# A nanobody against a DUF2849 domain-containing protein

A histidine stood out from a helix of the target, a DUF2849 domain-containing protein from Rhodobacterales, and the starting nanobody gathered its CDR2 around it. Every structure and every change in binding below was predicted by computation, and none was confirmed by measurement.

Target: MARKFEPVVISANDLFDGRVIYLTGADEWVPHLNQAELITEEDHAKHRMAHALALSDRAVGVFLAPARPGPDGPVPGHPREAFRANGPSNYFHGKQAEA

Starting nanobody: EVKLVESGGGLVQPGGSLRLSCAASGFTVSERIMAWYRQTPGKQRDLVADILSSKSINYGDSVKGRFTISRDNTKNTVYLQMNSLKPEDTAVYYCTAVDFEKAGLERQGYSWGQGTQVTVSS

Numbering ran sequentially along each chain, without an antibody scheme. The histidine, target H47, met binder D50, L52, S56 and N58, while framework Y37 lay against target H51 and A54. Each mutant was made from and compared with the template, the best design up to that point.

## CDR2 and CDR3 along the helix

D50T/R107L replaced an aspartate hydrogen-bonded to target H47 and an arginine bonded to the backbone of target S56. The mutant was predicted to associate less readily than the template. It had no reliable pose, and either polar contact may have mattered.

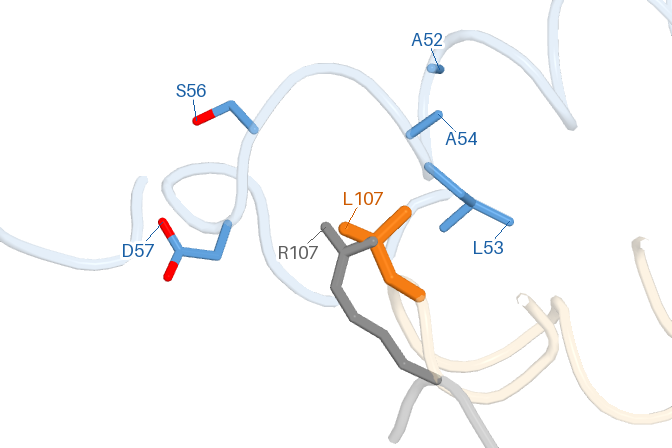
R107L overlaid on the template's pose near target A54, S56 and D57, with the old side chain gray, the new orange and the target blue. Throughout, dashed lines are the polar contacts of just the one model drawn; the description keeps to bonds found in a majority of the models.

F100R/Y110L changed two aromatics, the first resting on target K46 and M49, the second on target L53 and A54. Modelled with the target, it seemed a far weaker binder. Its placement was uncertain; arginine probably suited a nonpolar patch beside a lysine poorly, though the edits were not separated.

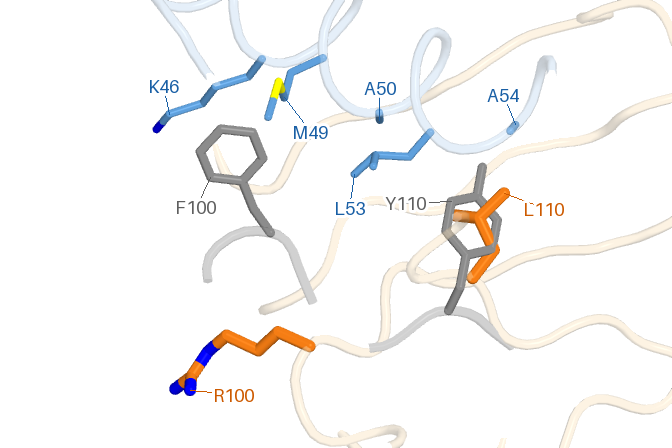
F100R/Y110L overlaid on the template's pose beside target K46, M49, L53 and A54.

V98I lengthened a CDR3 residue that had no consistent target contact. Predicted binding was greatly improved, and this became the template. I98 reached target A50 and L53, its extra carbon apparently filling a hydrophobic gap. The pose shifted: binder Y37 traded its hydrogen bond to target H51 for one to the A50 backbone, binder L47 settled on target A50 and H51, and binder I33 left target A50.

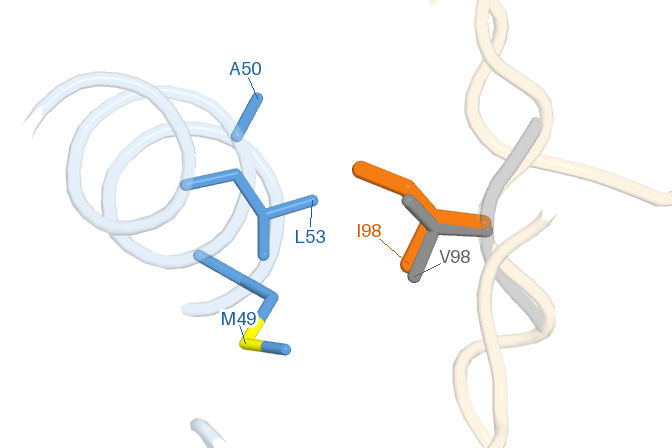
V98I beside target M49, A50 and L53, with the old binder overlaid on the new pose.

F100V/R107G removed a ring now nestled among target F5, E42, A45, K46 and L64, and an arginine grazing target N13 and G61. It was a weaker predicted hit than the template. V100 lay on target M49, A50 and L53, G107 made no lasting contact, and the pose slid toward the starting arrangement. Valine was probably too small for the ring's pocket.

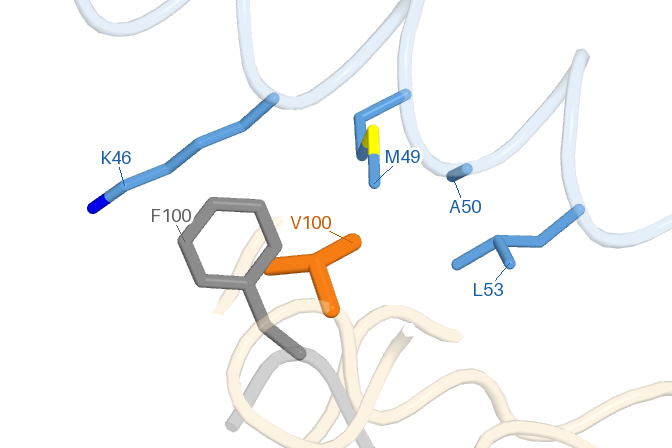
F100V near target M49, A50 and L53, with the old binder overlaid on the new pose.

I33H/D50W altered the CDR1 isoleucine against target K46 and the aspartate bonded to target H47. The computed reading was a probable large loss in affinity. No dependable pose emerged. Tryptophan may have crowded the helix, or histidine may have fitted poorly against the lysine.

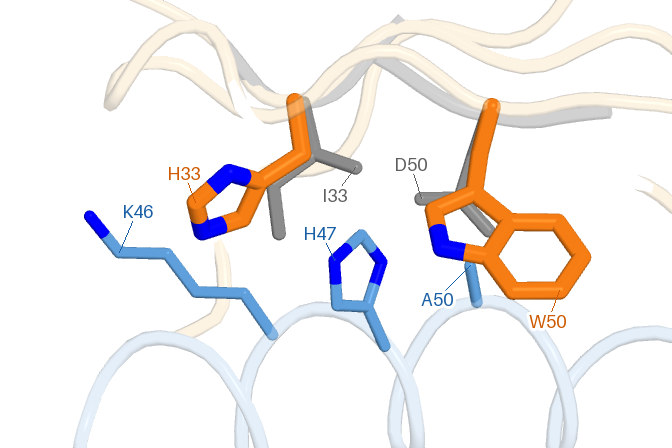
I33H/D50W overlaid on the template's pose at target K46, H47 and A50.

A103V/R107G changed an alanine that touched target M49 and shared a backbone hydrogen bond with target L64, plus the arginine near target N13 and G61. The mutant was expected to associate about as readily as the template, which was kept. V103 met target M49 and F63, while G107 skimmed target G61 to F63. The arginine looked dispensable, pointing to F100V as the likelier cost in F100V/R107G.

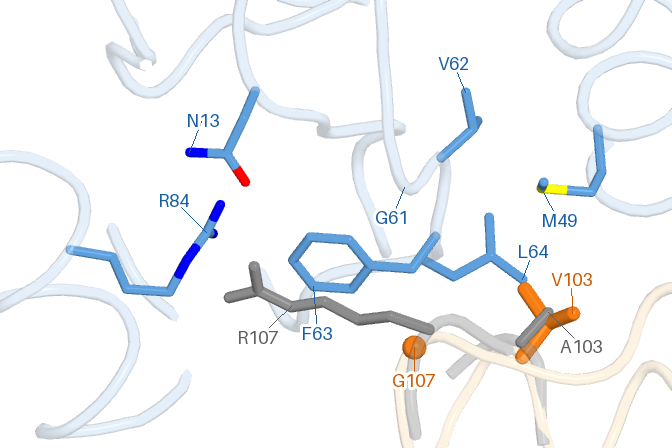
A103V/R107G with target N13, M49, G61, F63 and L64.

S53D put an acid in place of a CDR2 serine that brushed target K46. In the model, it seemed a much weaker binder. It could not be placed reliably, and the contacts did not explain why an acid beside a lysine fared so badly.

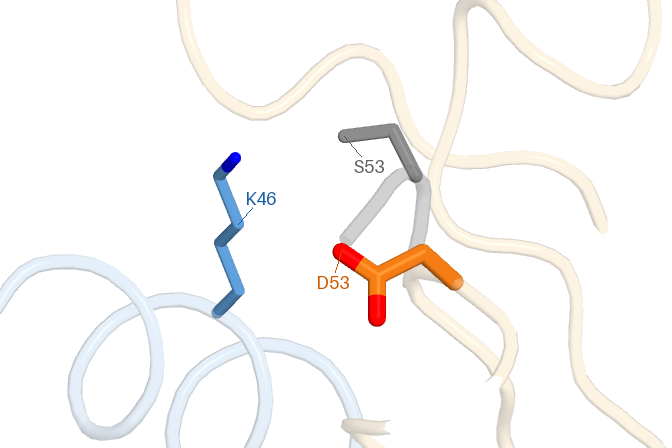
S53D overlaid on the template's pose next to target K46.

I33L/N58L replaced residues lying against target K46 and H47, respectively. Predicted binding was impaired. L58 stayed on target H47, but L33 moved to target A50, and the pose shifted so that binder L47 and D50 lost that alanine. Different branching at position 33 may have reseated the binder, though neither edit was tried alone.

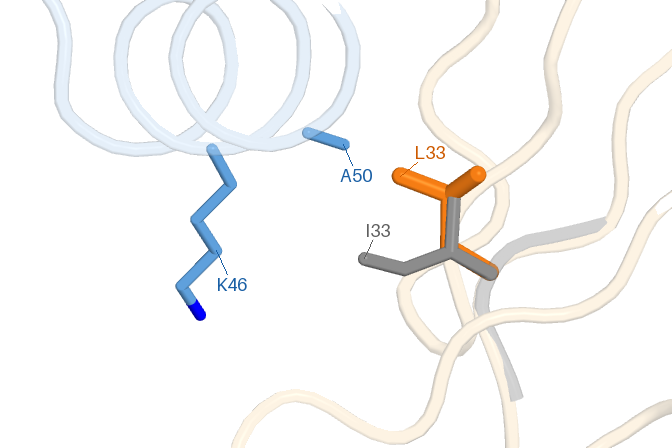
I33L near target K46 and A50, with the old binder overlaid on the new pose.

## CDR3 and the target's strands

F100V/G104T changed the ring in the pocket by target F5 and a glycine in glancing contact with target L64. The computation made it a weaker hit than the template. Both new residues only grazed target M49, and binder Y37 returned to target H51. Both F100V mutants had thus slipped similarly, suggesting that the ring anchored the pose.

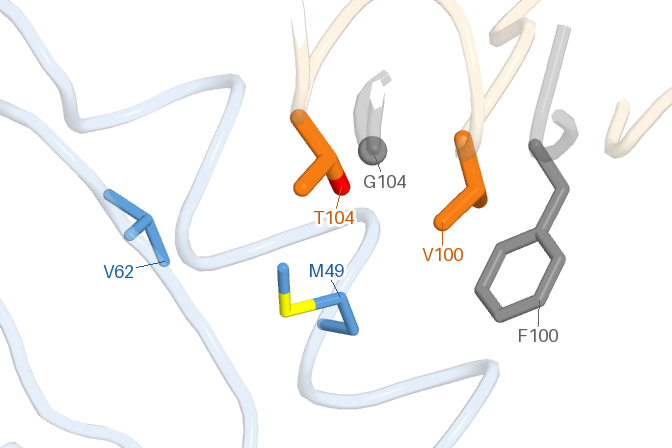
F100V/G104T near target M49 and V62, with the old binder overlaid on the new pose.

S53D/G104F replaced the serine brushing target K46 and the glycine brushing target L64. The prediction read as a probable gain in affinity, and both edits entered the template. D53 formed a salt bridge with target K46, and F104 covered target V8 and L64. Binder L105 gained a backbone hydrogen bond to target L64 and contact with P66. Since S53D alone had fared badly, the new ring likely drove the gain by securing CDR3 on the hydrophobic strands.

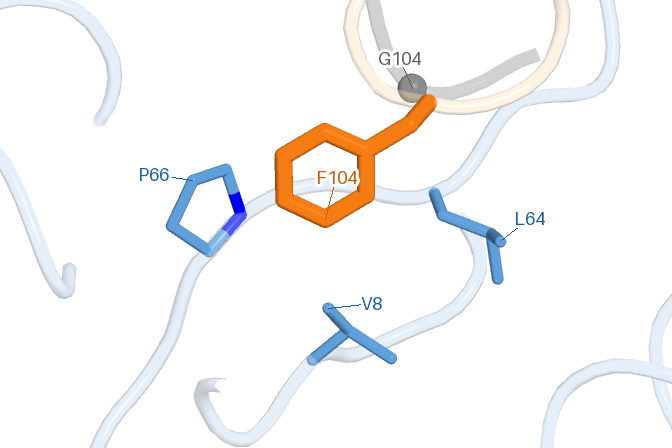
G104F with target V8, L64 and P66.

L105P edited the leucine that bonded to the backbone of target L64 and leaned on target P66. The mutant was predicted to associate far less readily. P105 held no stable contact, and binder S54 lost its bond to target D43. Proline lacks an amide hydrogen and restricts the backbone, so it may have distorted the loop along the strand.

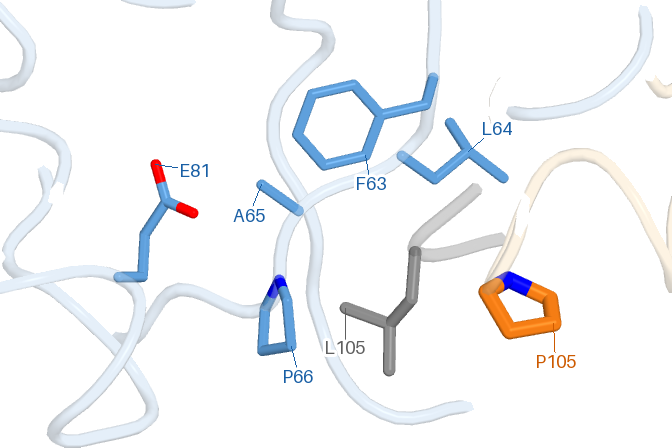
L105P beside target F63, L64, A65 and P66.

A103V enlarged the alanine whose backbone paired with target L64. Modelled in the complex, it seemed no different as a binder and was not carried forward. V103 kept the bond and added packing against target M49 and L64, so the backbone probably mattered more here than the side chain.

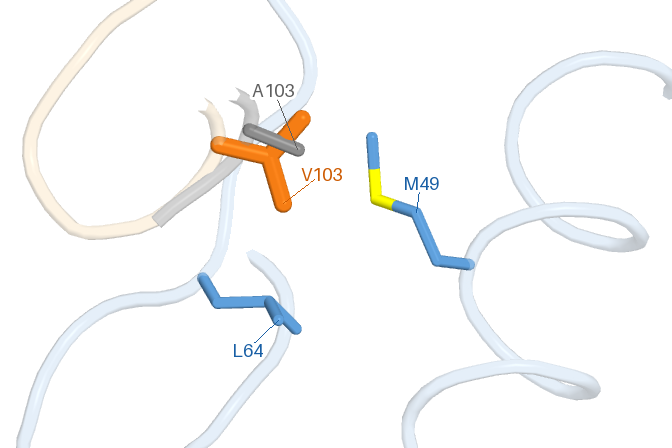
A103V with target M49 and L64.

F104G/L105P changed the ring on target V8 and L64 and the leucine on target L64 and P66. Computed binding was severely impaired. No trustworthy pose was found, consistent with the earlier results for P105 and for D53 without F104.

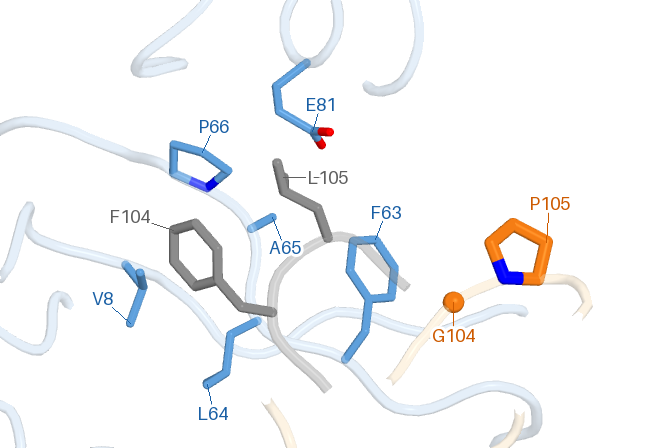
F104G/L105P overlaid on the template's pose at target V8, L64 and P66.

## The middle of the helix

I98L moved the branch point of the side chain seated on target A50 and L53. It was a far weaker predicted hit. L98 met target M49 instead, and binder L47 and D50 came away from target A50. As the two residues are equal in size, shape was the likely cause.

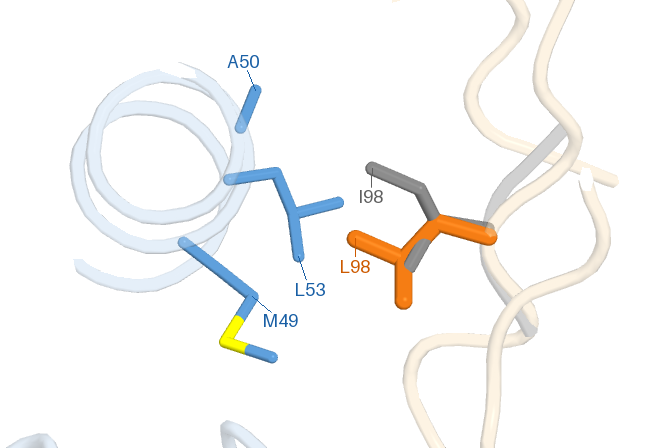
I98L with target M49, A50 and L53.

I98Y put an aromatic in place of the same isoleucine on target A50 and L53. The modelling pointed to a probable large loss in affinity. The mutant had no settled pose, and tyrosine was presumably too bulky for a gap that isoleucine just filled.

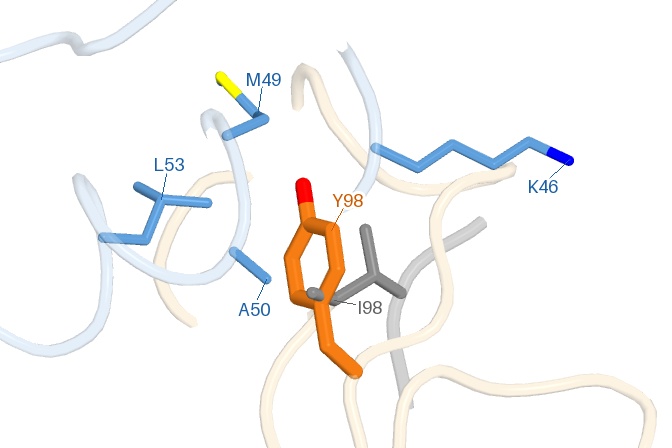
I98Y with target K46, M49, A50 and L53.

## The edges of the site

D53E/R107N changed the aspartate paired with target K46 and an arginine that now bonded to target N13, lay on G61 and F63, and sat near the like charge of target R84. The mutant was predicted to associate more readily and became the template. E53 kept the salt bridge and also packed along the lysine, while N107 bonded to the backbone of target G61. Binder L105 lost its contacts with target L64 and P66. Longer reach, relief of charge repulsion or both could explain the gain.

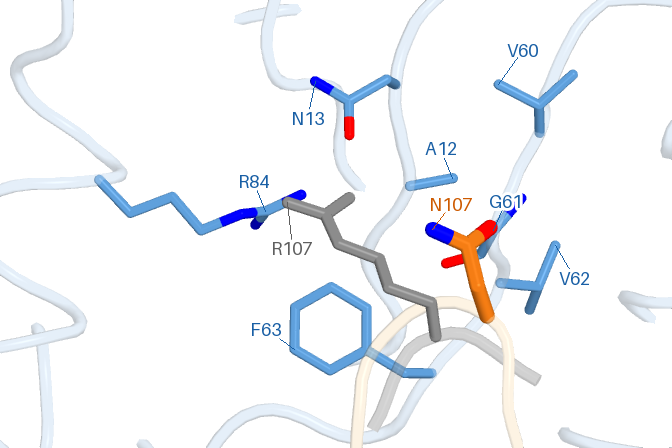
R107N with target N13, G61, F63 and R84.

F104G removed the side chain covering target V8 and L64. In the modelled complex it seemed a weaker binder. G104 only skimmed target F63 and L64, supporting the inference that the ring's hydrophobic packing helped.

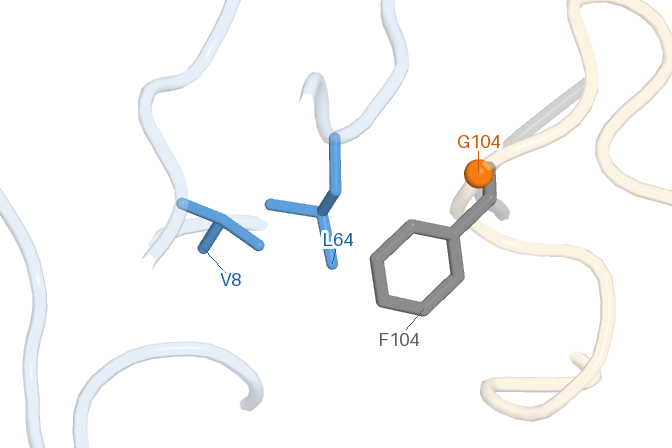
F104G with target V8 and L64.

## The whole interface

The best design carried S53E/V98I/G104F/R107N and was predicted to bind far better than the start, in a confidently modelled pose.

Final nanobody: EVKLVESGGGLVQPGGSLRLSCAASGFTVSERIMAWYRQTPGKQRDLVADILESKSINYGDSVKGRFTISRDNTKNTVYLQMNSLKPEDTAVYYCTAIDFEKAFLENQGYSWGQGTQVTVSS

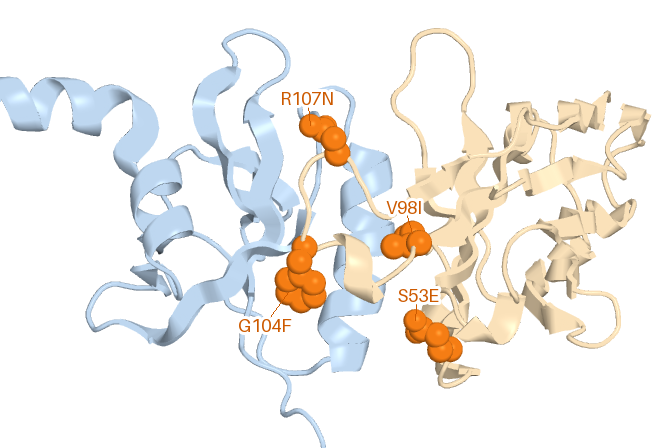
The final complex, with the target pale blue, the binder pale orange and side chains that differ from the start as orange spheres.

The predictions favored a binder that held both the helix and the neighbouring strands. Its hydrophobic core needed isoleucine at 98 against target A50 and L53, phenylalanine at 100 in the pocket by target F5, and phenylalanine at 104 over target V8 and L64. Binder Y37, L47 and Y110 added packing on the helix, while alanine or valine at 103 allowed backbone pairing with target L64.

Around that core, the predictions favored polar partners: binder D50 for target H47, glutamate at 53 for target K46, and a neutral asparagine at 107 near target R84, which paired with binder E106. They disfavored valine, leucine or tyrosine at 98, loss of either phenylalanine, proline at 105, aspartate at 53 without F104, and the paired edits that replaced binder I33 or D50.